Antibody mutations against a Pseudonocardia amidase

The target is an amidase from an unclassified Pseudonocardia, and the sequence used may be a single domain of it.

Target sequence: MSVITKLRSEVDVVLTRLAAARAAGLPYETYLHRAHLQDLMDTAARHGVDPDTWVDRSTLPLPTLTDP

Starting antibody Fv, heavy and light variable domains: VH: EVQLVESGGGLVQPGGSLRLSCAASGFDVSKRVIHWVRQAPGKGLEWVAGIILGGGLIYYADSVKGRFTISADTSKNTAYLQMNSLRAEDTAVYYCARANVSLEGAMEYWGQGTLVTVSS VL: DIQMTQSPSSLSASVGDRVTITCRASQFVNPYSLAWYQQKPGKAPKLLIYGASNLQSGVPSRFSGSGSGTDFTLTISSLQPEDFATYYCQQHGSFPLTFGQGTKVEIK

Computed backbone of the complex, before any changes:
Amino acid sequence: MSVITKLRSEVDVVLTRLAAARAAGLPYETYLHRAHLQDLMDTAARHGVDPDTWVDRSTLPLPTLTDP
Amino acid sequence: EVQLVESGGGLVQPGGSLRLSCAASGFDVSKRVIHWVRQAPGKGLEWVAGIILGGGLIYYADSVKGRFTISADTSKNTAYLQMNSLRAEDTAVYYCARANVSLEGAMEYWGQGTLVTVSS
Amino acid sequence: DIQMTQSPSSLSASVGDRVTITCRASQFVNPYSLAWYQQKPGKAPKLLIYGASNLQSGVPSRFSGSGSGTDFTLTISSLQPEDFATYYCQQHGSFPLTFGQGTKVEIK
Repeated sequence: MSVITKLRSEVDVVLTRLAAARAAGLPYETYLHRAHLQDLMDTAARHGVDPDTWVDRSTLPLPTLTDP
Repeated sequence: EVQLVESGGGLVQPGGSLRLSCAASGFDVSKRVIHWVRQAPGKGLEWVAGIILGGGLIYYADSVKGRFTISADTSKNTAYLQMNSLRAEDTAVYYCARANVSLEGAMEYWGQGTLVTVSS
Repeated sequence: DIQMTQSPSSLSASVGDRVTITCRASQFVNPYSLAWYQQKPGKAPKLLIYGASNLQSGVPSRFSGSGSGTDFTLTISSLQPEDFATYYCQQHGSFPLTFGQGTKVEIK
């Protein structure tokens, strides 16, 4: 399985988990999955993929990773 | 090499205060998840507090709420646990640990621990 | 709060034995929020299994994890001398994060 195909598969799994955590009102799980998704999207970009072709950012919770 | 080093433990009387430090190297604590976990002598592991530095989220165990404060200083790459109104039951080895979001939030790296003894 | 209860609390076993440790949660726990740790005396815990069944890098393949819902299992297929330690399960899906009480594995 190619690196890109594997990354896409991991993105899809994490998107499903993120949606479930949001629906269940679980703030830590929501944060963890959103952060994991961001890492995968950054990895995809490093491999020349525009992550916006895989993920609609407008449907995601804000990534809570900001500098204090 | 990722490393966490706790310091600041010691002997203190009930009602006293201590500040623990968790110095990080090999990674930037900003945008990371740090937890404090303690272990009383001969007992199991107990989660105490967590900080999600990228999101400003802070959580405490009920047994320490209002007495302990978790914080971080990103310029020193260090997380802190301020412990006030200490009680005998707070006696434990205190570990800091970093959760890894790619490992589903599991605590991948742990420090060596620092001993806090609360005794008359 | 989600209470994690391990069974047994301790066991004695011989090198080469198959060892099974169970962890029961008082409420549903997503498998991806379940981890297992090993701790030797005087040392910090070490991550063994994350997401209920995924082996952490550098952990021998004789360790495996399984389970879902409320029942989770750590298995050591052929116990080695370096495996005598205390084992903890832990959930991090819901605050407060909670550990099982530990299972001490001793040499027979």

Numbering is sequential along each chain; antibody residues are marked heavy or light, and unmarked residues are the target's. The site is largely helical, combining aromatic Y28 and Y31 with charged R17 and E29. Every structure and binding outcome here is computed rather than measured. Each variant is built on, and compared with, the best design so far, called the template.

Problem: Is heavy I52W predicted to make the antibody stick better to the target?

Solution: Yes, predicted binding improves, and this becomes the template. In CDR-H2, isoleucine packs on Y28 and Y31, whereas tryptophan spans Y31 and L65. Heavy R32 gains a salt bridge with D39 and heavy V33 a backbone hydrogen bond to Y31, although light Y32 lets go of E29. The broad ring may help both by reaching more nonpolar surface and by settling its neighbours.

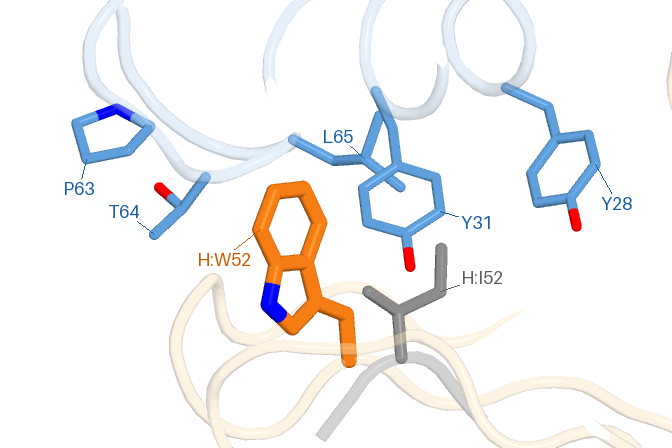
Heavy I52W beside Y28, Y31 and L65, with the old side chain gray, the new one orange and target residues blue. Only one of the repeated predictions is pictured each time, with dashes for its possible hydrogen bonds; the discussion ignores those that don't recur across predictions.

Problem: Assess whether heavy W52F/S102Y/G105F with light G93M damages predicted binding.

Solution: It does; predicted binding suffers badly, and the template stays. The model cannot place this variant reliably. Heavy W52 shrinks, while heavy S102, heavy G105 and light G93, which only graze the target, all become bulky. Crowding is plausible, but no single mutation can be blamed.

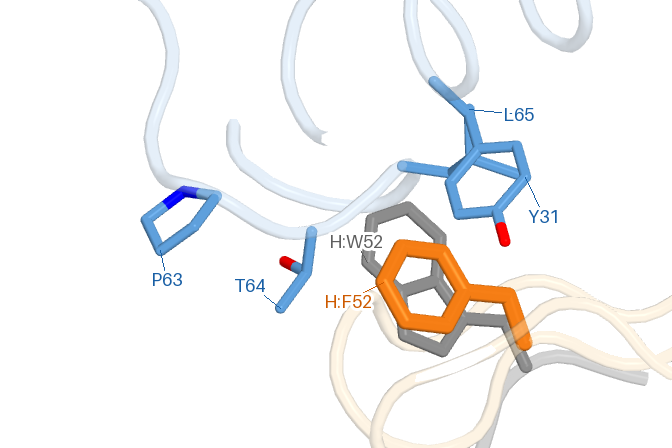
Heavy W52F laid onto the template's pose, near Y31 and L65.

Problem: Does light H92Y hurt modelled binding?

Solution: Yes, it hurts modelled binding severely and is dropped. The CDR-L3 histidine lies against Y28 and L32, and with tyrosine no dependable pose emerges. Since this is the only mutation, the likely inference is that the longer ring does not fit there.

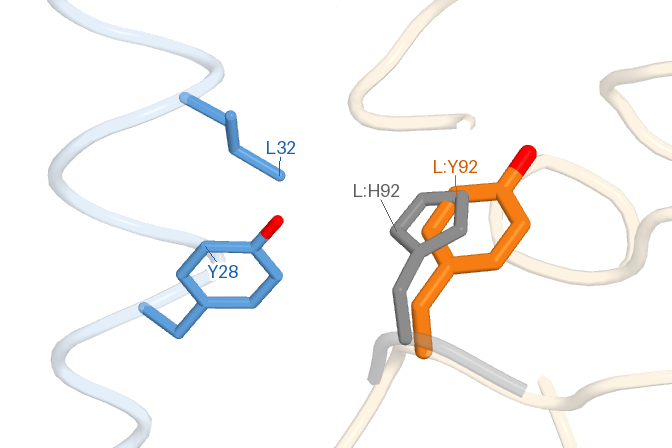
Light H92Y beside Y28 and L32.

Problem: Would heavy L57Y/V101I with light Y32T/F95L be expected to bind less well than the template?

Solution: Yes, far weaker binding is predicted, with no trustworthy pose, so the template stands. The variant removes the rings that light Y32 lays on R17 and H33 and light F95 lays on Y28. It also enlarges heavy V101, which nestles against L32, A35 and H36, and heavy L57, which has no stable contact. Lost aromatic packing may contribute, but the effects cannot be separated.

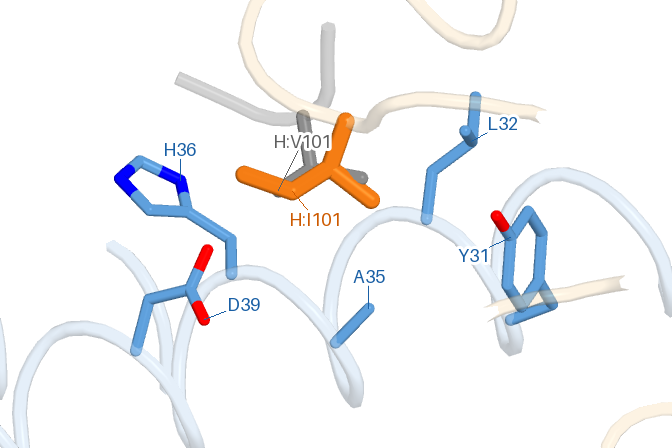
Heavy V101I near L32, A35 and H36.

Problem: Does heavy W52F with light G93A/F95G improve the predicted hold on the target?

Solution: No, predicted binding is much worse, and the variant is set aside without a reliable pose. Glycine strips away light F95's packing on Y28, phenylalanine offers less surface than heavy W52 presents to Y31 and L65, and alanine adds a methyl near L26 and E29. Any of these could be responsible.

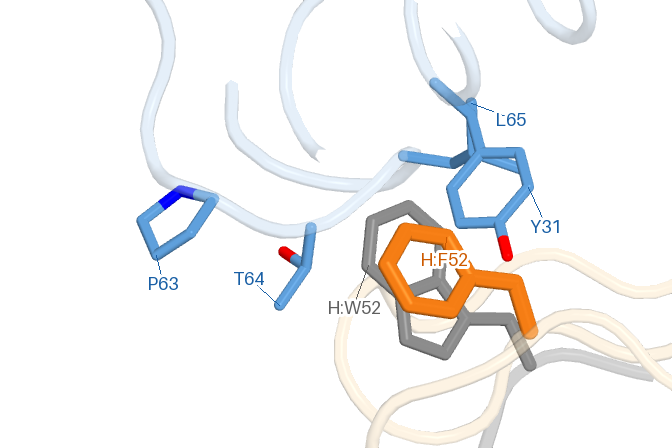
Heavy W52F overlaid on the template's pose, with Y31, P63 and L65.

Problem: Assess whether heavy G54E with light S33N/S94N damages computed binding.

Solution: It doesn't; computed binding improves, and this is the new template. Light N33 keeps serine's hydrogen bond to E29 and adds packing against it, while light N94 rests on L26, which serine only brushes. Light Y32 regains its hydrogen bond to E29. Heavy E54 merely skims P63, and heavy W52 leaves L65. The longer amides plausibly close gaps while staying polar beside an acid, though the credit belongs to the set.

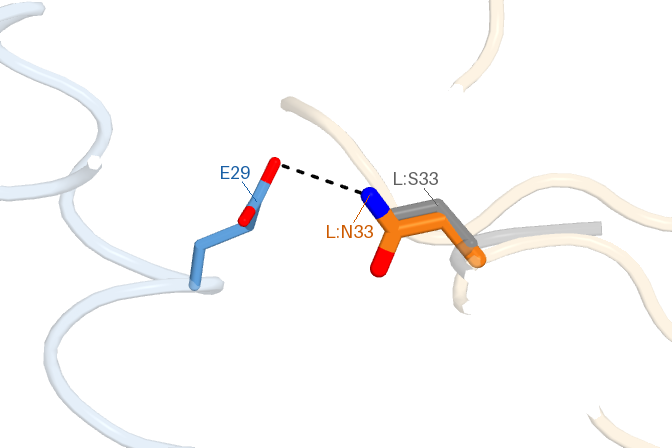
Light S33N beside E29.

Problem: Does the reversion heavy W52I hurt predicted binding?

Solution: Yes, it hurts, so tryptophan stays. Isoleucine contacts Y28, Y31 and L65 in place of Y31 and P63, and the pose shifts. Heavy S102 gains a hydrogen bond to D39, but heavy R32's salt bridge to D39 and heavy V33's backbone bond to Y31 disappear. Both arrived with tryptophan, suggesting that the ring supports them in this setting.

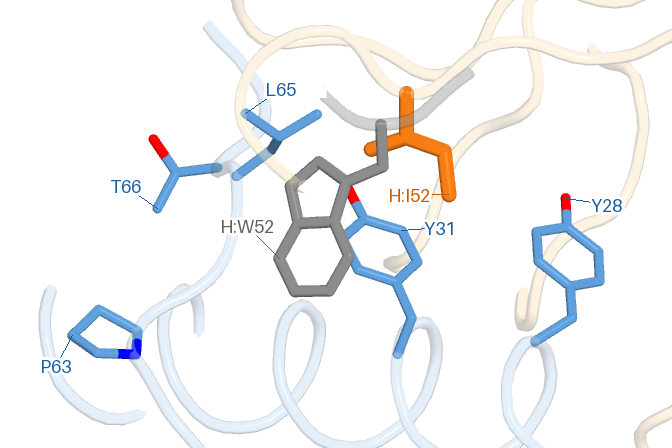
Heavy W52I among Y28, Y31, P63 and L65.

Problem: Would heavy H35W/V101M/E104M be expected to bind less well than the template?

Solution: Yes, much weaker binding is expected; the pose is uncertain and nothing is kept. In the template, heavy H35 hydrogen-bonds to Y28, heavy V101 fits against L32, A35 and H36, and heavy E104 pairs with R17. Methionine cannot form that salt bridge, and the other replacements need more room, so several causes are possible.

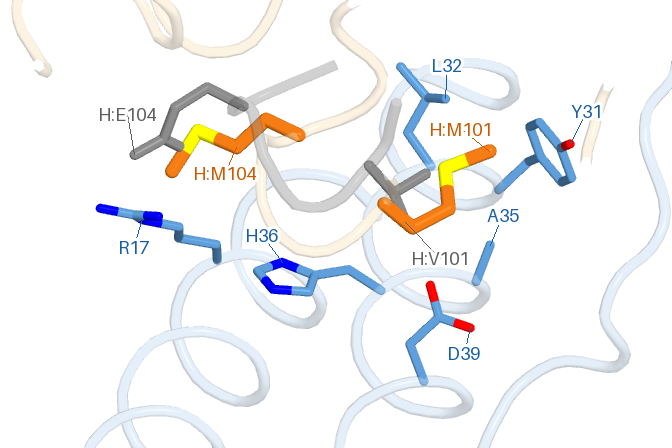
Heavy V101M/E104M near R17, A35 and H36.

Problem: Is heavy E54D/G55I/Y59N predicted to make the antibody stick better?

Solution: No, predicted binding is worse, and the template is retained. Heavy I55 reaches Y31, but heavy D54 has no lasting contact and heavy N59 gives up tyrosine's packing on P27. Heavy V33 loses both its packing and its backbone bond with Y31, while heavy W52 moves onto L32 and A35. The rearranged CDR-H2 seems to cost more than it gains.

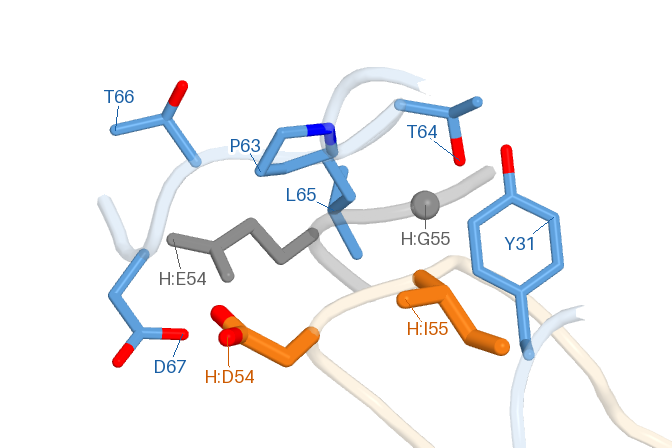
Heavy G55I/E54D near Y31, P63 and T64.

Problem: Assess whether heavy G55A alone damages modelled binding.

Solution: It does; modelled binding suffers, and glycine stays. Glycine lightly touches P63 and T64, whereas alanine packs on Y31. Again heavy V33 loses Y31 and heavy W52 moves onto L32 and A35; heavy H35 also loses its packing on Y28. With tryptophan at heavy 52, even a methyl here may compete for the space around Y31.

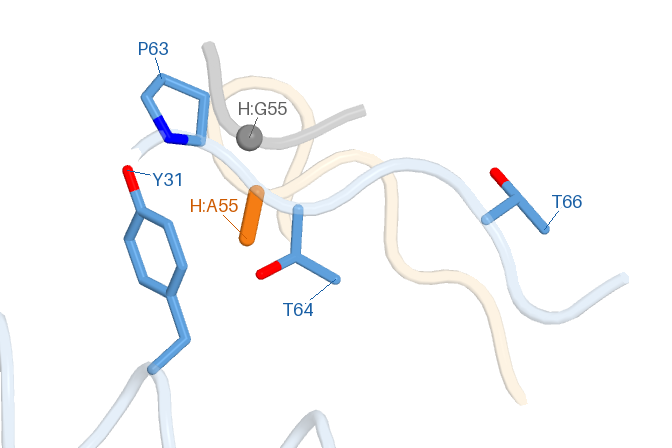
Heavy G55A near Y31, P63 and T64.

Problem: Does light L97F hurt predicted binding?

Solution: Yes, it hurts greatly and is discarded. Both leucine and phenylalanine pack on Y28, but the pose moves. Although heavy L57 gains contact with Y31, heavy V33 comes away from Y31 and heavy Y59 from P27. The larger ring probably cannot sit beside Y28 without displacing the heavy chain's contacts.

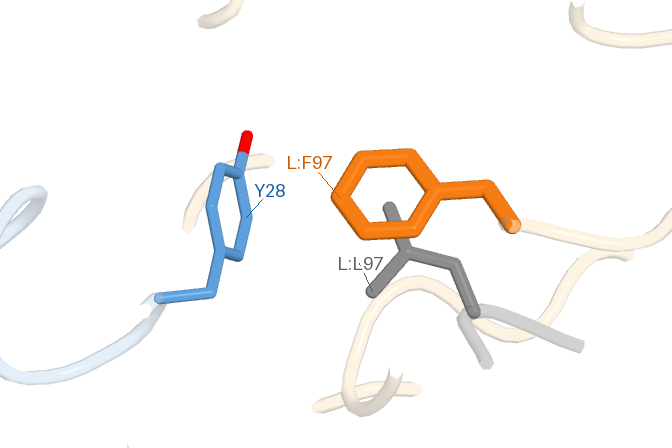
Light L97F beside Y28.

Problem: Would heavy D28T/W52I/G55A with light F95P be expected to bind less well than the template?

Solution: No; better binding is predicted, and this becomes the template. In a shifted pose, heavy I52 packs on Y28 and Y31, heavy A55 on Y31, and light P95 on Y28. Heavy Y59 moves from P27 to Y28, heavy E54 reaches L65, and heavy S102 hydrogen-bonds to D39, while heavy R32's salt bridge and heavy V33's backbone bond are lost. Heavy 28 makes no consistent contact in either form.

Heavy W52I and G55A each lower predicted binding alone, so context matters. Isoleucine may leave room for alanine, and compact proline may let heavy Y59 approach Y28, but neither idea is tested in isolation.

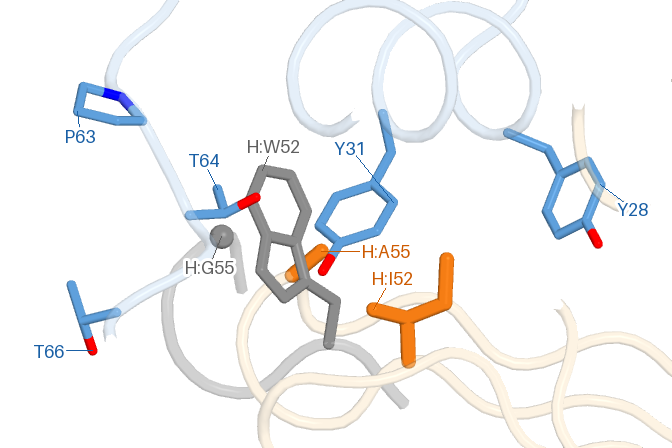
Heavy W52I/G55A beside Y28 and Y31.

Problem: Is heavy H35Y predicted to tighten the antibody's grip?

Solution: No, predicted binding weakens, so histidine remains. Tyrosine preserves the hydrogen bond and packing with Y28, and light L97 gains packing there. However, heavy V33 loses Y28, and light N94 loses both L26 and its backbone bond to E29. The longer side chain may nudge the target away from these partners.

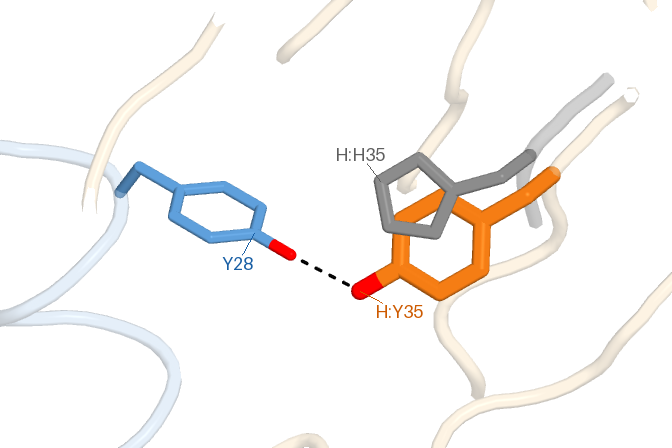
Heavy H35Y beside Y28.

Problem: Assess whether heavy Y59T with light G93L/L97I damages computed binding.

Solution: It does; computed binding falls sharply, and the template is unchanged. Threonine forfeits heavy Y59's packing on Y28. Light L93 gains L26, but neighbouring light N94 loses its backbone bond to E29, and light 97 only grazes Y28 either way. The missing ring and a disturbed CDR-L3 are both plausible causes.

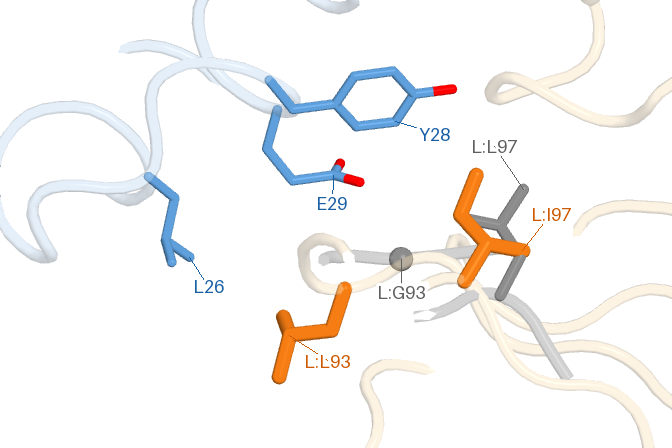
Light G93L/L97I near L26, Y28 and E29.

Problem: Does heavy R32L/V101I with light G93I hurt predicted binding?

Solution: Yes, it hurts, and the variant is not kept. Heavy I101 covers A35 and H36 just as valine does, light I93 barely meets the target, and heavy L32 drops arginine's faint contact with L65 and D67. Light N94 gains a hydrogen bond to Y28's backbone, but heavy V33 loses Y31, heavy E54 loses L65 and heavy S102 loses D39. The added nonpolar groups seem to bring little useful packing.

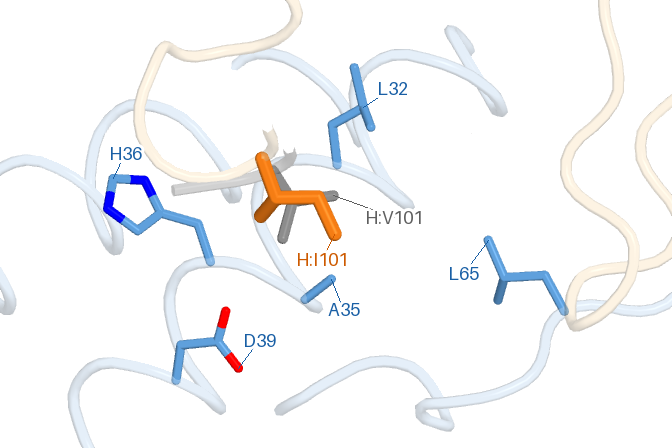
Heavy V101I near A35, H36 and D39.

Problem: Would heavy R32K/I52L with light P95G/L97F be expected to bind less well than the template?

Solution: Yes, far weaker binding is predicted, and the template stays. No credible pose is found. Heavy I52, light P95 and light L97 all border Y28, so its surroundings change from several sides, while heavy R32 is peripheral. Light L97F is a suspect from its earlier result, but is not isolated here.

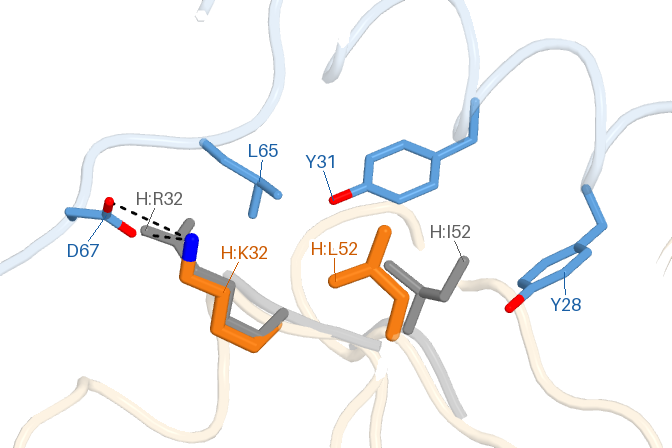
Heavy I52L/R32K near Y28, Y31, L65 and D67.

Problem: Is heavy I52L alone predicted to make the antibody stick better?

Solution: No, predicted binding is worse, and isoleucine stays. Leucine keeps Y31 but loses Y28. Despite new contacts from heavy L57 to Y31 and light Y32 to E29, heavy E54 leaves L65, and the hydrogen bonds from heavy S102 to D39 and light N94 to E29 vanish. The two side chains are the same size, so isoleucine's branching nearer the backbone probably matters.

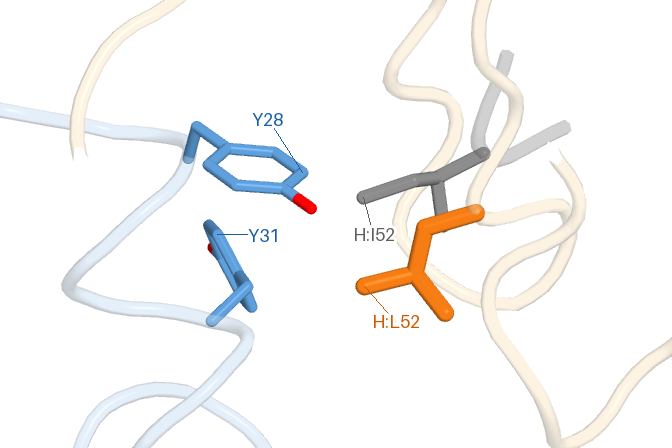
Heavy I52L beside Y28 and Y31.

The best design overall carries heavy D28T/G54E/G55A and light S33N/S94N/F95P, with heavy 52 back at isoleucine. Its modelled interface is confident, and its predicted binding is far better than the starting antibody's.

Final sequence: VH: EVQLVESGGGLVQPGGSLRLSCAASGFTVSKRVIHWVRQAPGKGLEWVAGIILEAGLIYYADSVKGRFTISADTSKNTAYLQMNSLRAEDTAVYYCARANVSLEGAMEYWGQGTLVTVSS VL: DIQMTQSPSSLSASVGDRVTITCRASQFVNPYNLAWYQQKPGKAPKLLIYGASNLQSGVPSRFSGSGSGTDFTLTISSLQPEDFATYYCQQHGNPPLTFGQGTKVEIK

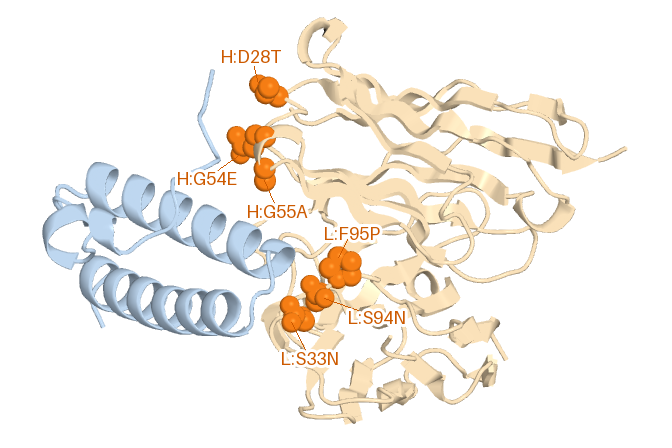
The whole final complex, with the target pale blue, the antibody pale orange and side chains that differ from the start as orange spheres.

The predictions favor a close fit around the target's Y28 and Y31. Heavy V33 and I52 supply branched nonpolar side chains to both rings. Heavy H35 hydrogen-bonds to Y28, with heavy Y59 and light P95 packing on it, while small heavy A55 and polar heavy E54 meet Y31, the glutamate through a hydrogen bond. Tryptophan at heavy 52 is favored over isoleucine only in the earlier templates, so heavy 52, heavy 55 and light 95 are best considered together.

Around this core, the favored design has an acid at heavy 104 for R17, a hydroxyl at heavy 102 for D39, valine at heavy 101 against A35 and H36, an aromatic ring at light 32 over R17 and H33, and light N94 against L26 with its backbone bonded to E29.

The predictions disfavor larger rings at heavy 35, light 92 and light 97 beside Y28, and leucine in place of heavy I52. Replacing light G93, heavy V101 or heavy Y59 also accompanies weaker predicted binding, though only in combinations. Above all, the predictions warn against added bulk that keeps or gains a local contact while displacing its neighbours.